Interface edits in an antibody Fv designed against a bacterial polymerase nucleotidyl transferase domain-containing protein

The target was a bacterial polymerase nucleotidyl transferase domain-containing protein: MIAQKSDKTGYTKPSQTENMLHLSTVPHQAIEAFCRKHHVRRLSLFGSAARGELRPESDVDVLVEFQAEARVGFLELSRMQRELTEIFHRPVDLVPRAGLKPAIREQILEEEVVLYAA

The starting Fv comprised heavy (HC) and light (LC) chains, each numbered sequentially: VH: QVQLVQSGAEVKKPGSSVKVSCKASGYTFYAIRDSWVRQAPGQGLEYLGIINPYTGYTNYNEKFKGRVTITADKSTSTAYMELSSLRSEDTAVYYCARLEYELPFYDWTIAVWGQGTMVTVSS VL: DVVMTQSPLSLPVTLGQPASISCRSSQSLLNSDGNNNLYWFQQRPGQSPRRLIYKASIRASGVPDRFSGSGSGTDFTLKISRVEAEDVGVYYCMQDRQRPYTFGQGTKLEIK

Predicted structure:
Amino acid sequence: MIAQKSDKTGYTKPSQTENMLHLSTVPHQAIEAFCRKHHVRRLSLFGSAARGELRPESDVDVLVEFQAEARVGFLELSRMQRELTEIFHRPVDLVPRAGLKPAIREQILEEEVVLYAA
Amino acid sequence: QVQLVQSGAEVKKPGSSVKVSCKASGYTFYAIRDSWVRQAPGQGLEYLGIINPYTGYTNYNEKFKGRVTITADKSTSTAYMELSSLRSEDTAVYYCARLEYELPFYDWTIAVWGQGTMVTVSS
Amino acid sequence: DVVMTQSPLSLPVTLGQPASISCRSSQSLLNSDGNNNLYWFQQRPGQSPRRLIYKASIRASGVPDRFSGSGSGTDFTLKISRVEAEDVGVYYCMQDRQRPYTFGQGTKLEIK
């Protein structure tokens, strides 16, 4: 029996049955379509999701690298973040690779989960 | 379906090295890790280590104290495990096992195993 | 290292009867995400291991529904509701909560 957990920060994890119904195997196809649409070269998870330590209400940290010809402004980044939130069924914090803090570079080499590479 | 095909059986002398390969076919998934596990004759399973083929990051079981090296060639979809300073107790079947990231759980799970490679260490 | 202890180590079973295998870990396998980082693998004679159950209770694709996993924290169980001839082999639990990944000793299931 998988135990349903909640922690003292106010999050209650959905039941395993509900979680499975919402998070089935669609993500790979949706991620590929998203990356082609937005001219993404590489899309990755980092942070607690990549480490397998994601708490049920935590944001998913997503790293994006664009193809050289891509011109992506704030409006498209905002749209991308909303689209990824729909794909992951939870809030996404979308970070362009150029926005990475130097302090986490080595940690990203260890933990990065590549979801798409062109 | 992804399949892992390993290199053939090897017979080695004590003190030498062996390098086992693990090639993935049907490779279209980007969120993977490759791990290595061995099984001595009539014994249980023992973890050797793991590689992130996208970044080159590795983690090894300290029991082997620097004798194991895991590498990957992304262009050929092949992972490698090399074990040096071989001893007779290293005689075992060596398996690669692929981890896939499961988005419902935001965690890694072992999804598929290679067929195994018998390595015999004898004088 | 997390020590994984299986019982029984040998399990003779009559065809069509249920079987139950226990696995106990020396540390909790419950992750911060609310899931237990515990596998059950089946190894038929002469074959590589095959994943049966992951996250303690989720049946892998293609695994018959007569196999089920349960438990949380440190105590886990694999059940086979009705043993069939093809179920002969050795069953291993494994944890991936922390490295190095560690396995139980194995339970040899035989038809008596």

All structures and effects on binding described here were computational predictions, plausible but not measured.

The first trial combined HC Y57I and HC Y106V and was predicted to destabilize the complex relative to the starting design. HC Y57 had hydrogen-bonded to and rested against target E110, while HC Y106 in CDR-H3 had lain among target L54, V60, F88 and R90. The variant could not be placed reliably. Smaller side chains probably could not cover these surfaces, but neither edit was tested alone. The starting design remained the current lead.

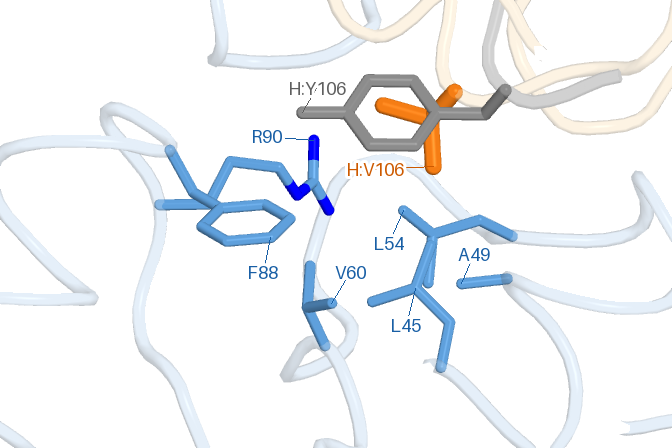
HC Y106V near target L54, V60, F88 and R90, with the old side chain in gray, the new one in orange and target residues in blue. In every panel, a dashed line is a polar contact in that particular model; only those that persist from model to model count as bonds in the text.

HC P104F, in CDR-H3, was expected to enhance affinity and became the current lead. Proline had only grazed target L23, whereas phenylalanine lay against target L21. The pose shifted, bringing target E18 into a salt bridge with LC R51 and contact with LC Y54, but also near the like-charged HC E102. The gain may have come from added hydrophobic surface or from releasing proline's constraint on the loop.

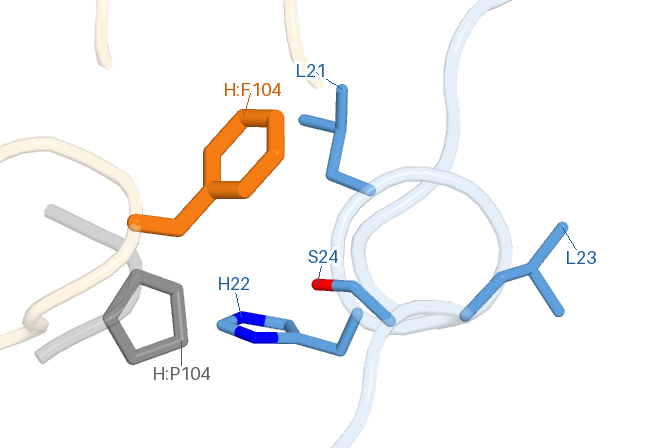
HC P104F beside target L21, H22, L23 and S24.

HC W108L, also in CDR-H3, was predicted to stabilize the complex and was retained. Leucine made only marginal contact with target V113, on which tryptophan had rested, so the benefit probably arose elsewhere. In the altered pose, HC R33 hydrogen-bonded to the backbone of target E111 and E112, and HC F104 reached target P14. The contacts with target E18 disappeared, including the unfavorable approach of HC E102. A smaller side chain may have let the Fv settle more comfortably.

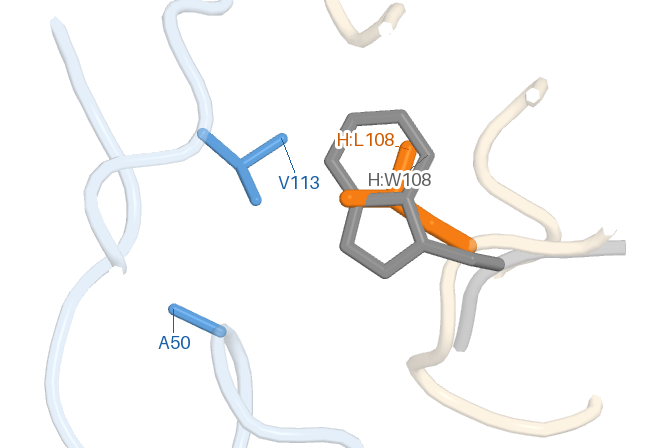
HC W108L with target A50 and V113.

HC R33I, in CDR-H1, was expected to reduce affinity sharply and was discarded. Arginine had hydrogen-bonded to the backbone of target E111 and E112, and no dependable pose emerged with isoleucine. Its short, nonpolar side chain cannot donate hydrogen bonds or complement this acidic stretch, which probably explained the loss.

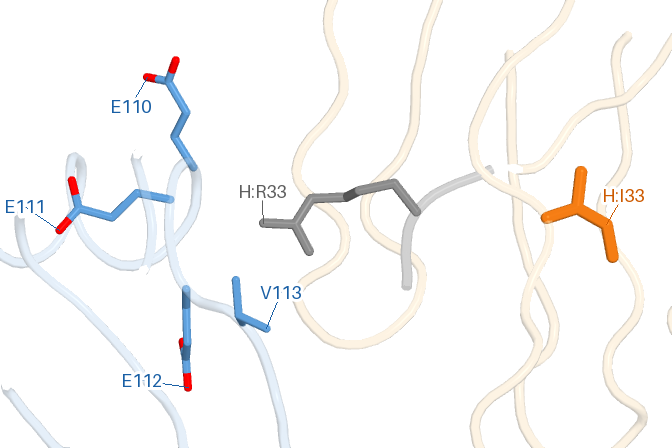
HC R33I overlaid on the earlier design's pose, with target E110, E111, E112 and V113.

In CDR-H2, HC T55L was predicted to destabilize the complex strongly and was not kept. Threonine had contacted target L109 and E112 and hydrogen-bonded to the L109 backbone. Leucine, lacking a hydroxyl, instead lay against target E112 and V114. The Fv moved, and HC R33 lost its bond to target E111 while HC F104 left target P14. Hydrophobic bulk was apparently a poor substitute for a small polar group here.

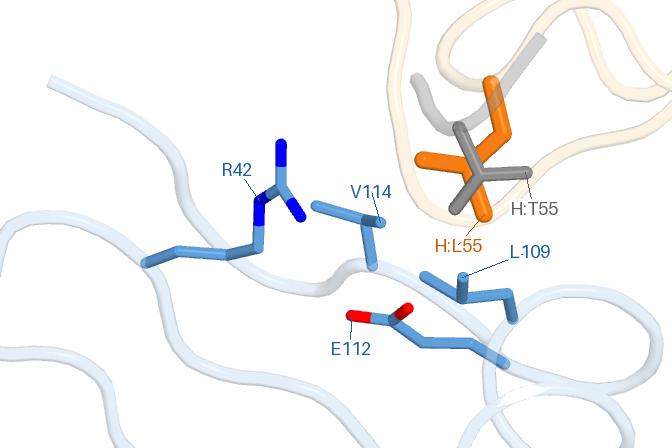
HC T55L among target R42, L109, E112 and V114.

The CDR-H3 edit HC Y101S was expected to reduce affinity greatly, leaving the current lead unchanged. Tyrosine had nestled against target V26, L45 and V113 while hydrogen-bonding to the backbone of target A49. The variant's binding mode was uncertain. Serine retains a hydroxyl but was presumably too short to fill the hydrophobic site or reach that backbone.

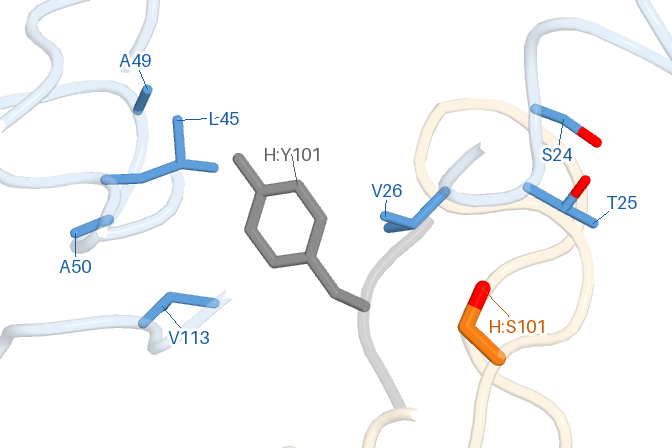
HC Y101S overlaid on the earlier design's pose, with target V26, L45, A49 and V113.

HC L103F, in the same loop, was predicted to stabilize the complex and was carried forward. Both side chains contacted target V26, P27 and F88, so no new partner explained the gain. The larger ring may have filled this hydrophobic patch more completely.

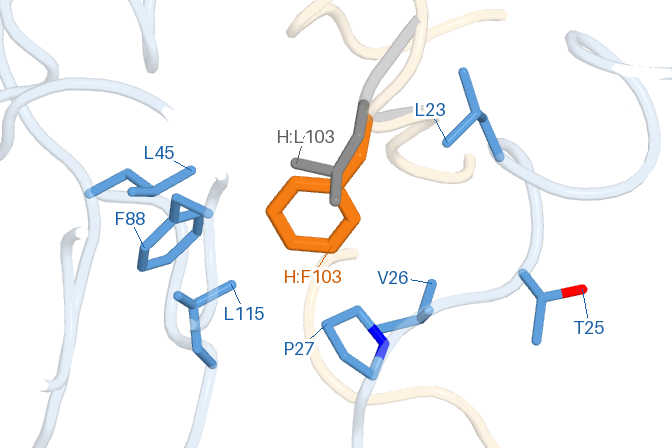
HC L103F near target V26, P27, L45, F88 and L115.

LC N31R, in CDR-L1, left predicted affinity essentially unchanged and was not adopted. Asparagine had hydrogen-bonded to the backbone of target G52. Arginine bonded instead to the backbone of target R51 and lay along target E53, forming a salt bridge, while a shift in pose brought HC Y30 against target V114. The cost of ordering and desolvating a long, charged side chain may have offset these interactions.

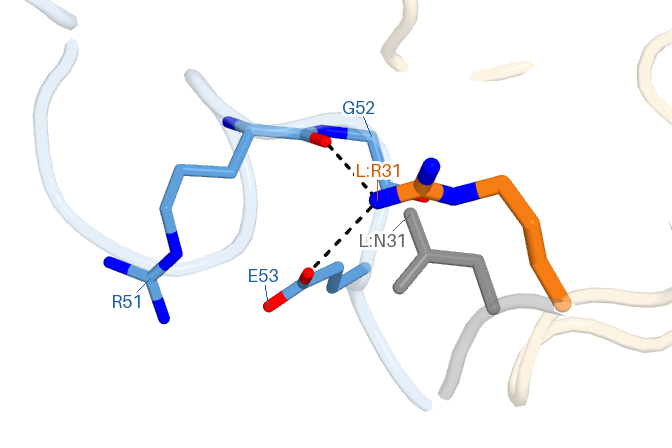
LC N31R beside target R51, G52 and E53.

The next trial paired HC A31G in CDR-H1 with LC D33N in CDR-L1. It was expected to enhance affinity, and both edits entered the current lead. HC G31 preserved alanine's main-chain hydrogen bond with the target V114 backbone. LC N33 stayed against target E53, now without a like charge, and added hydrogen bonds to the backbone of target G52 and L54. As the pose adjusted, HC R33 and HC N52 gained bonds to the backbone of target E110 and L109, respectively. HC F103 exchanged target P27 for I31, and HC Y30 lost contact with target Y116 and A117. Relief of charge repulsion was a plausible cause, although the two edits' contributions could not be separated.

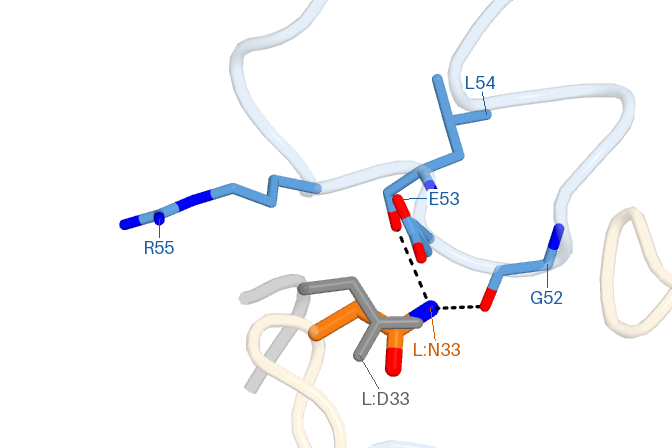
LC D33N with target G52, E53, L54 and R55.

LC N33V was predicted to leave the complex about as stable, so asparagine was kept. Valine contacted target E53 and R55 but gave up the bonds to the target G52 and L54 backbone. Contacts of HC F103 with target I31 and of LC N31 with target E53 also lapsed. The asparagine's hydrogen bonds thus seemed replaceable, and being uncharged may have mattered more at this position.

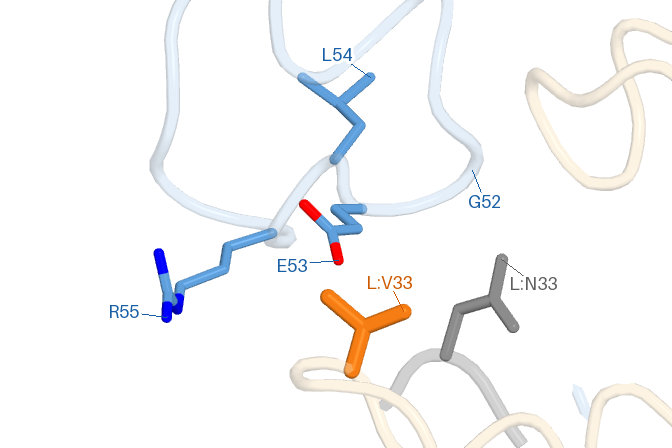
LC N33V alongside target G52, E53, L54 and R55.

HC R33D was predicted to destabilize the complex severely and was rejected. Arginine had bonded to the backbone of target E110, E111 and E112, whereas aspartate found no consistent partner. Also lost were the HC N52 bond to target L109, the HC F103 contact with target I31 and the salt bridge between LC R99 and target E110. The glutamates probably repelled aspartate, but since neutral isoleucine had also fared badly, losing arginine's reach, charge and hydrogen-bond donors was the likelier shared cause.

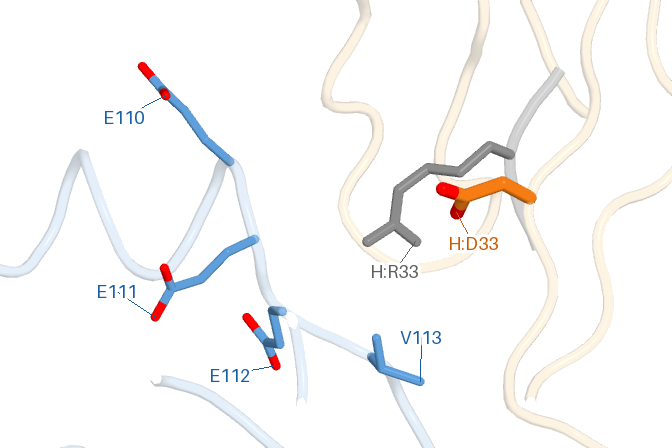
HC R33D near target E110, E111, E112 and V113.

HC N52E, in CDR-H2, was expected to reduce affinity markedly and was set aside. Asparagine had hydrogen-bonded to the backbone of target L109, E110 and E112, while glutamate merely rested on target V114. In the shifted pose, HC Y30 regained target Y116 and A117, but HC T55 lost its bond to target L109 and HC F103 withdrew from target I31 and L45. Replacing a donor with a negative charge probably suited neither the backbone carbonyls nor the acidic side chains nearby.

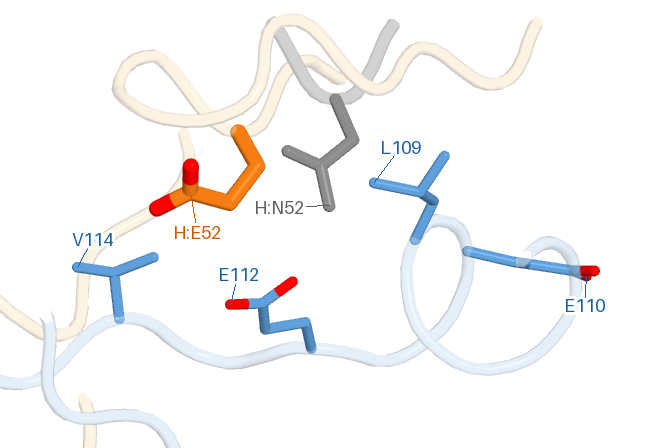
HC N52E among target L109, E110, E112 and V114.

HC F104Y had no appreciable effect on predicted affinity and was not retained. In the current lead, phenylalanine only brushed target M20, L21 and S24, whereas tyrosine sat against L21. This loosely engaged position appeared to accept either ring.

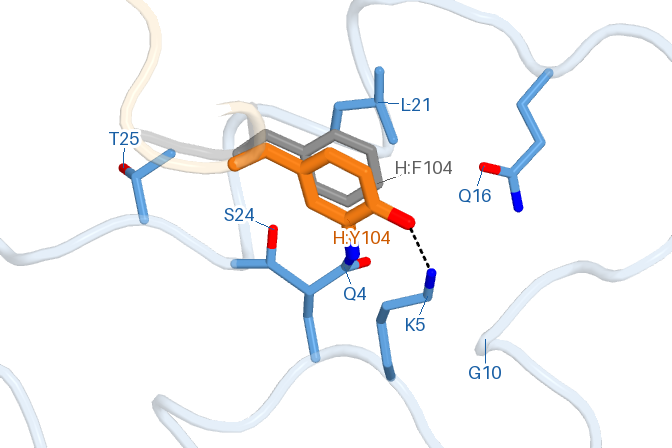
HC F104Y with the earlier binder overlaid on the new pose, near target Q16, L21, S24 and T25.

HC F29K, in CDR-H1, was predicted neither to stabilize nor to destabilize the complex noticeably, and the current lead stood. Lysine lay against target H28 as phenylalanine had, and HC Y27 gained a hydrogen bond to the same histidine. The aliphatic part of lysine may have substituted adequately for the ring.

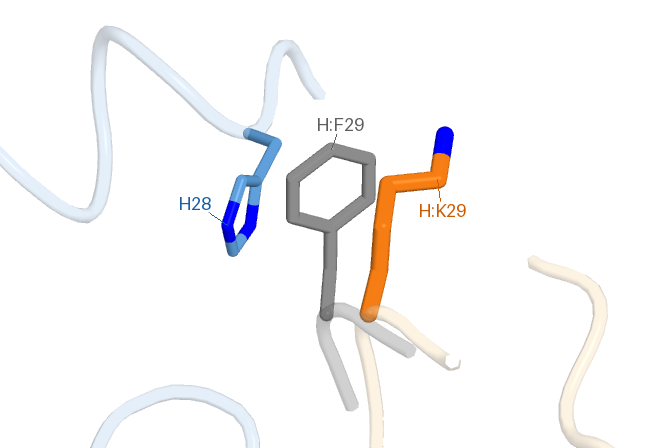
HC F29K beside target H28.

The best design carried HC A31G, L103F, P104F and W108L together with LC D33N. Its interface was modelled with confidence, and these edits collectively were expected to enhance affinity greatly over the starting design. Its sequence was: VH: QVQLVQSGAEVKKPGSSVKVSCKASGYTFYGIRDSWVRQAPGQGLEYLGIINPYTGYTNYNEKFKGRVTITADKSTSTAYMELSSLRSEDTAVYYCARLEYEFFFYDLTIAVWGQGTMVTVSS VL: DVVMTQSPLSLPVTLGQPASISCRSSQSLLNSNGNNNLYWFQQRPGQSPRRLIYKASIRASGVPDRFSGSGSGTDFTLKISRVEAEDVGVYYCMQDRQRPYTFGQGTKLEIK

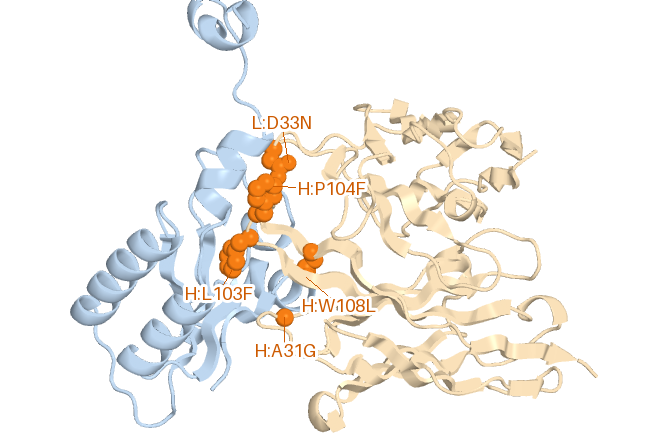
The final complex, with the target in pale blue, the binder in pale orange and side chains differing from the start as orange spheres.

Overall, the predictions favored hydrogen-bond donors facing the backbone of target L109 to E112: arginine at HC 33, asparagine at HC 52 and threonine at HC 55, accompanied by a salt bridge from LC R99. They also favored CDR-H3 aromatics on the target's hydrophobic surface, with HC Y101 against target L45 and V113 and HC F103 among target V26, I31, L45, F88 and L115. HC Y57 and Y106 appeared worth preserving, although they were tested only together. An aromatic ring was preferred to proline at HC 104, but leucine was preferred to tryptophan at HC 108, so bulk did not help everywhere. HC 29 and LC 31 tolerated basic residues, and LC 33 accepted asparagine or valine. The predictions argued against acidic residues at HC 33 or 52, aliphatic replacements at HC 33 or 55, and a small side chain at HC 101.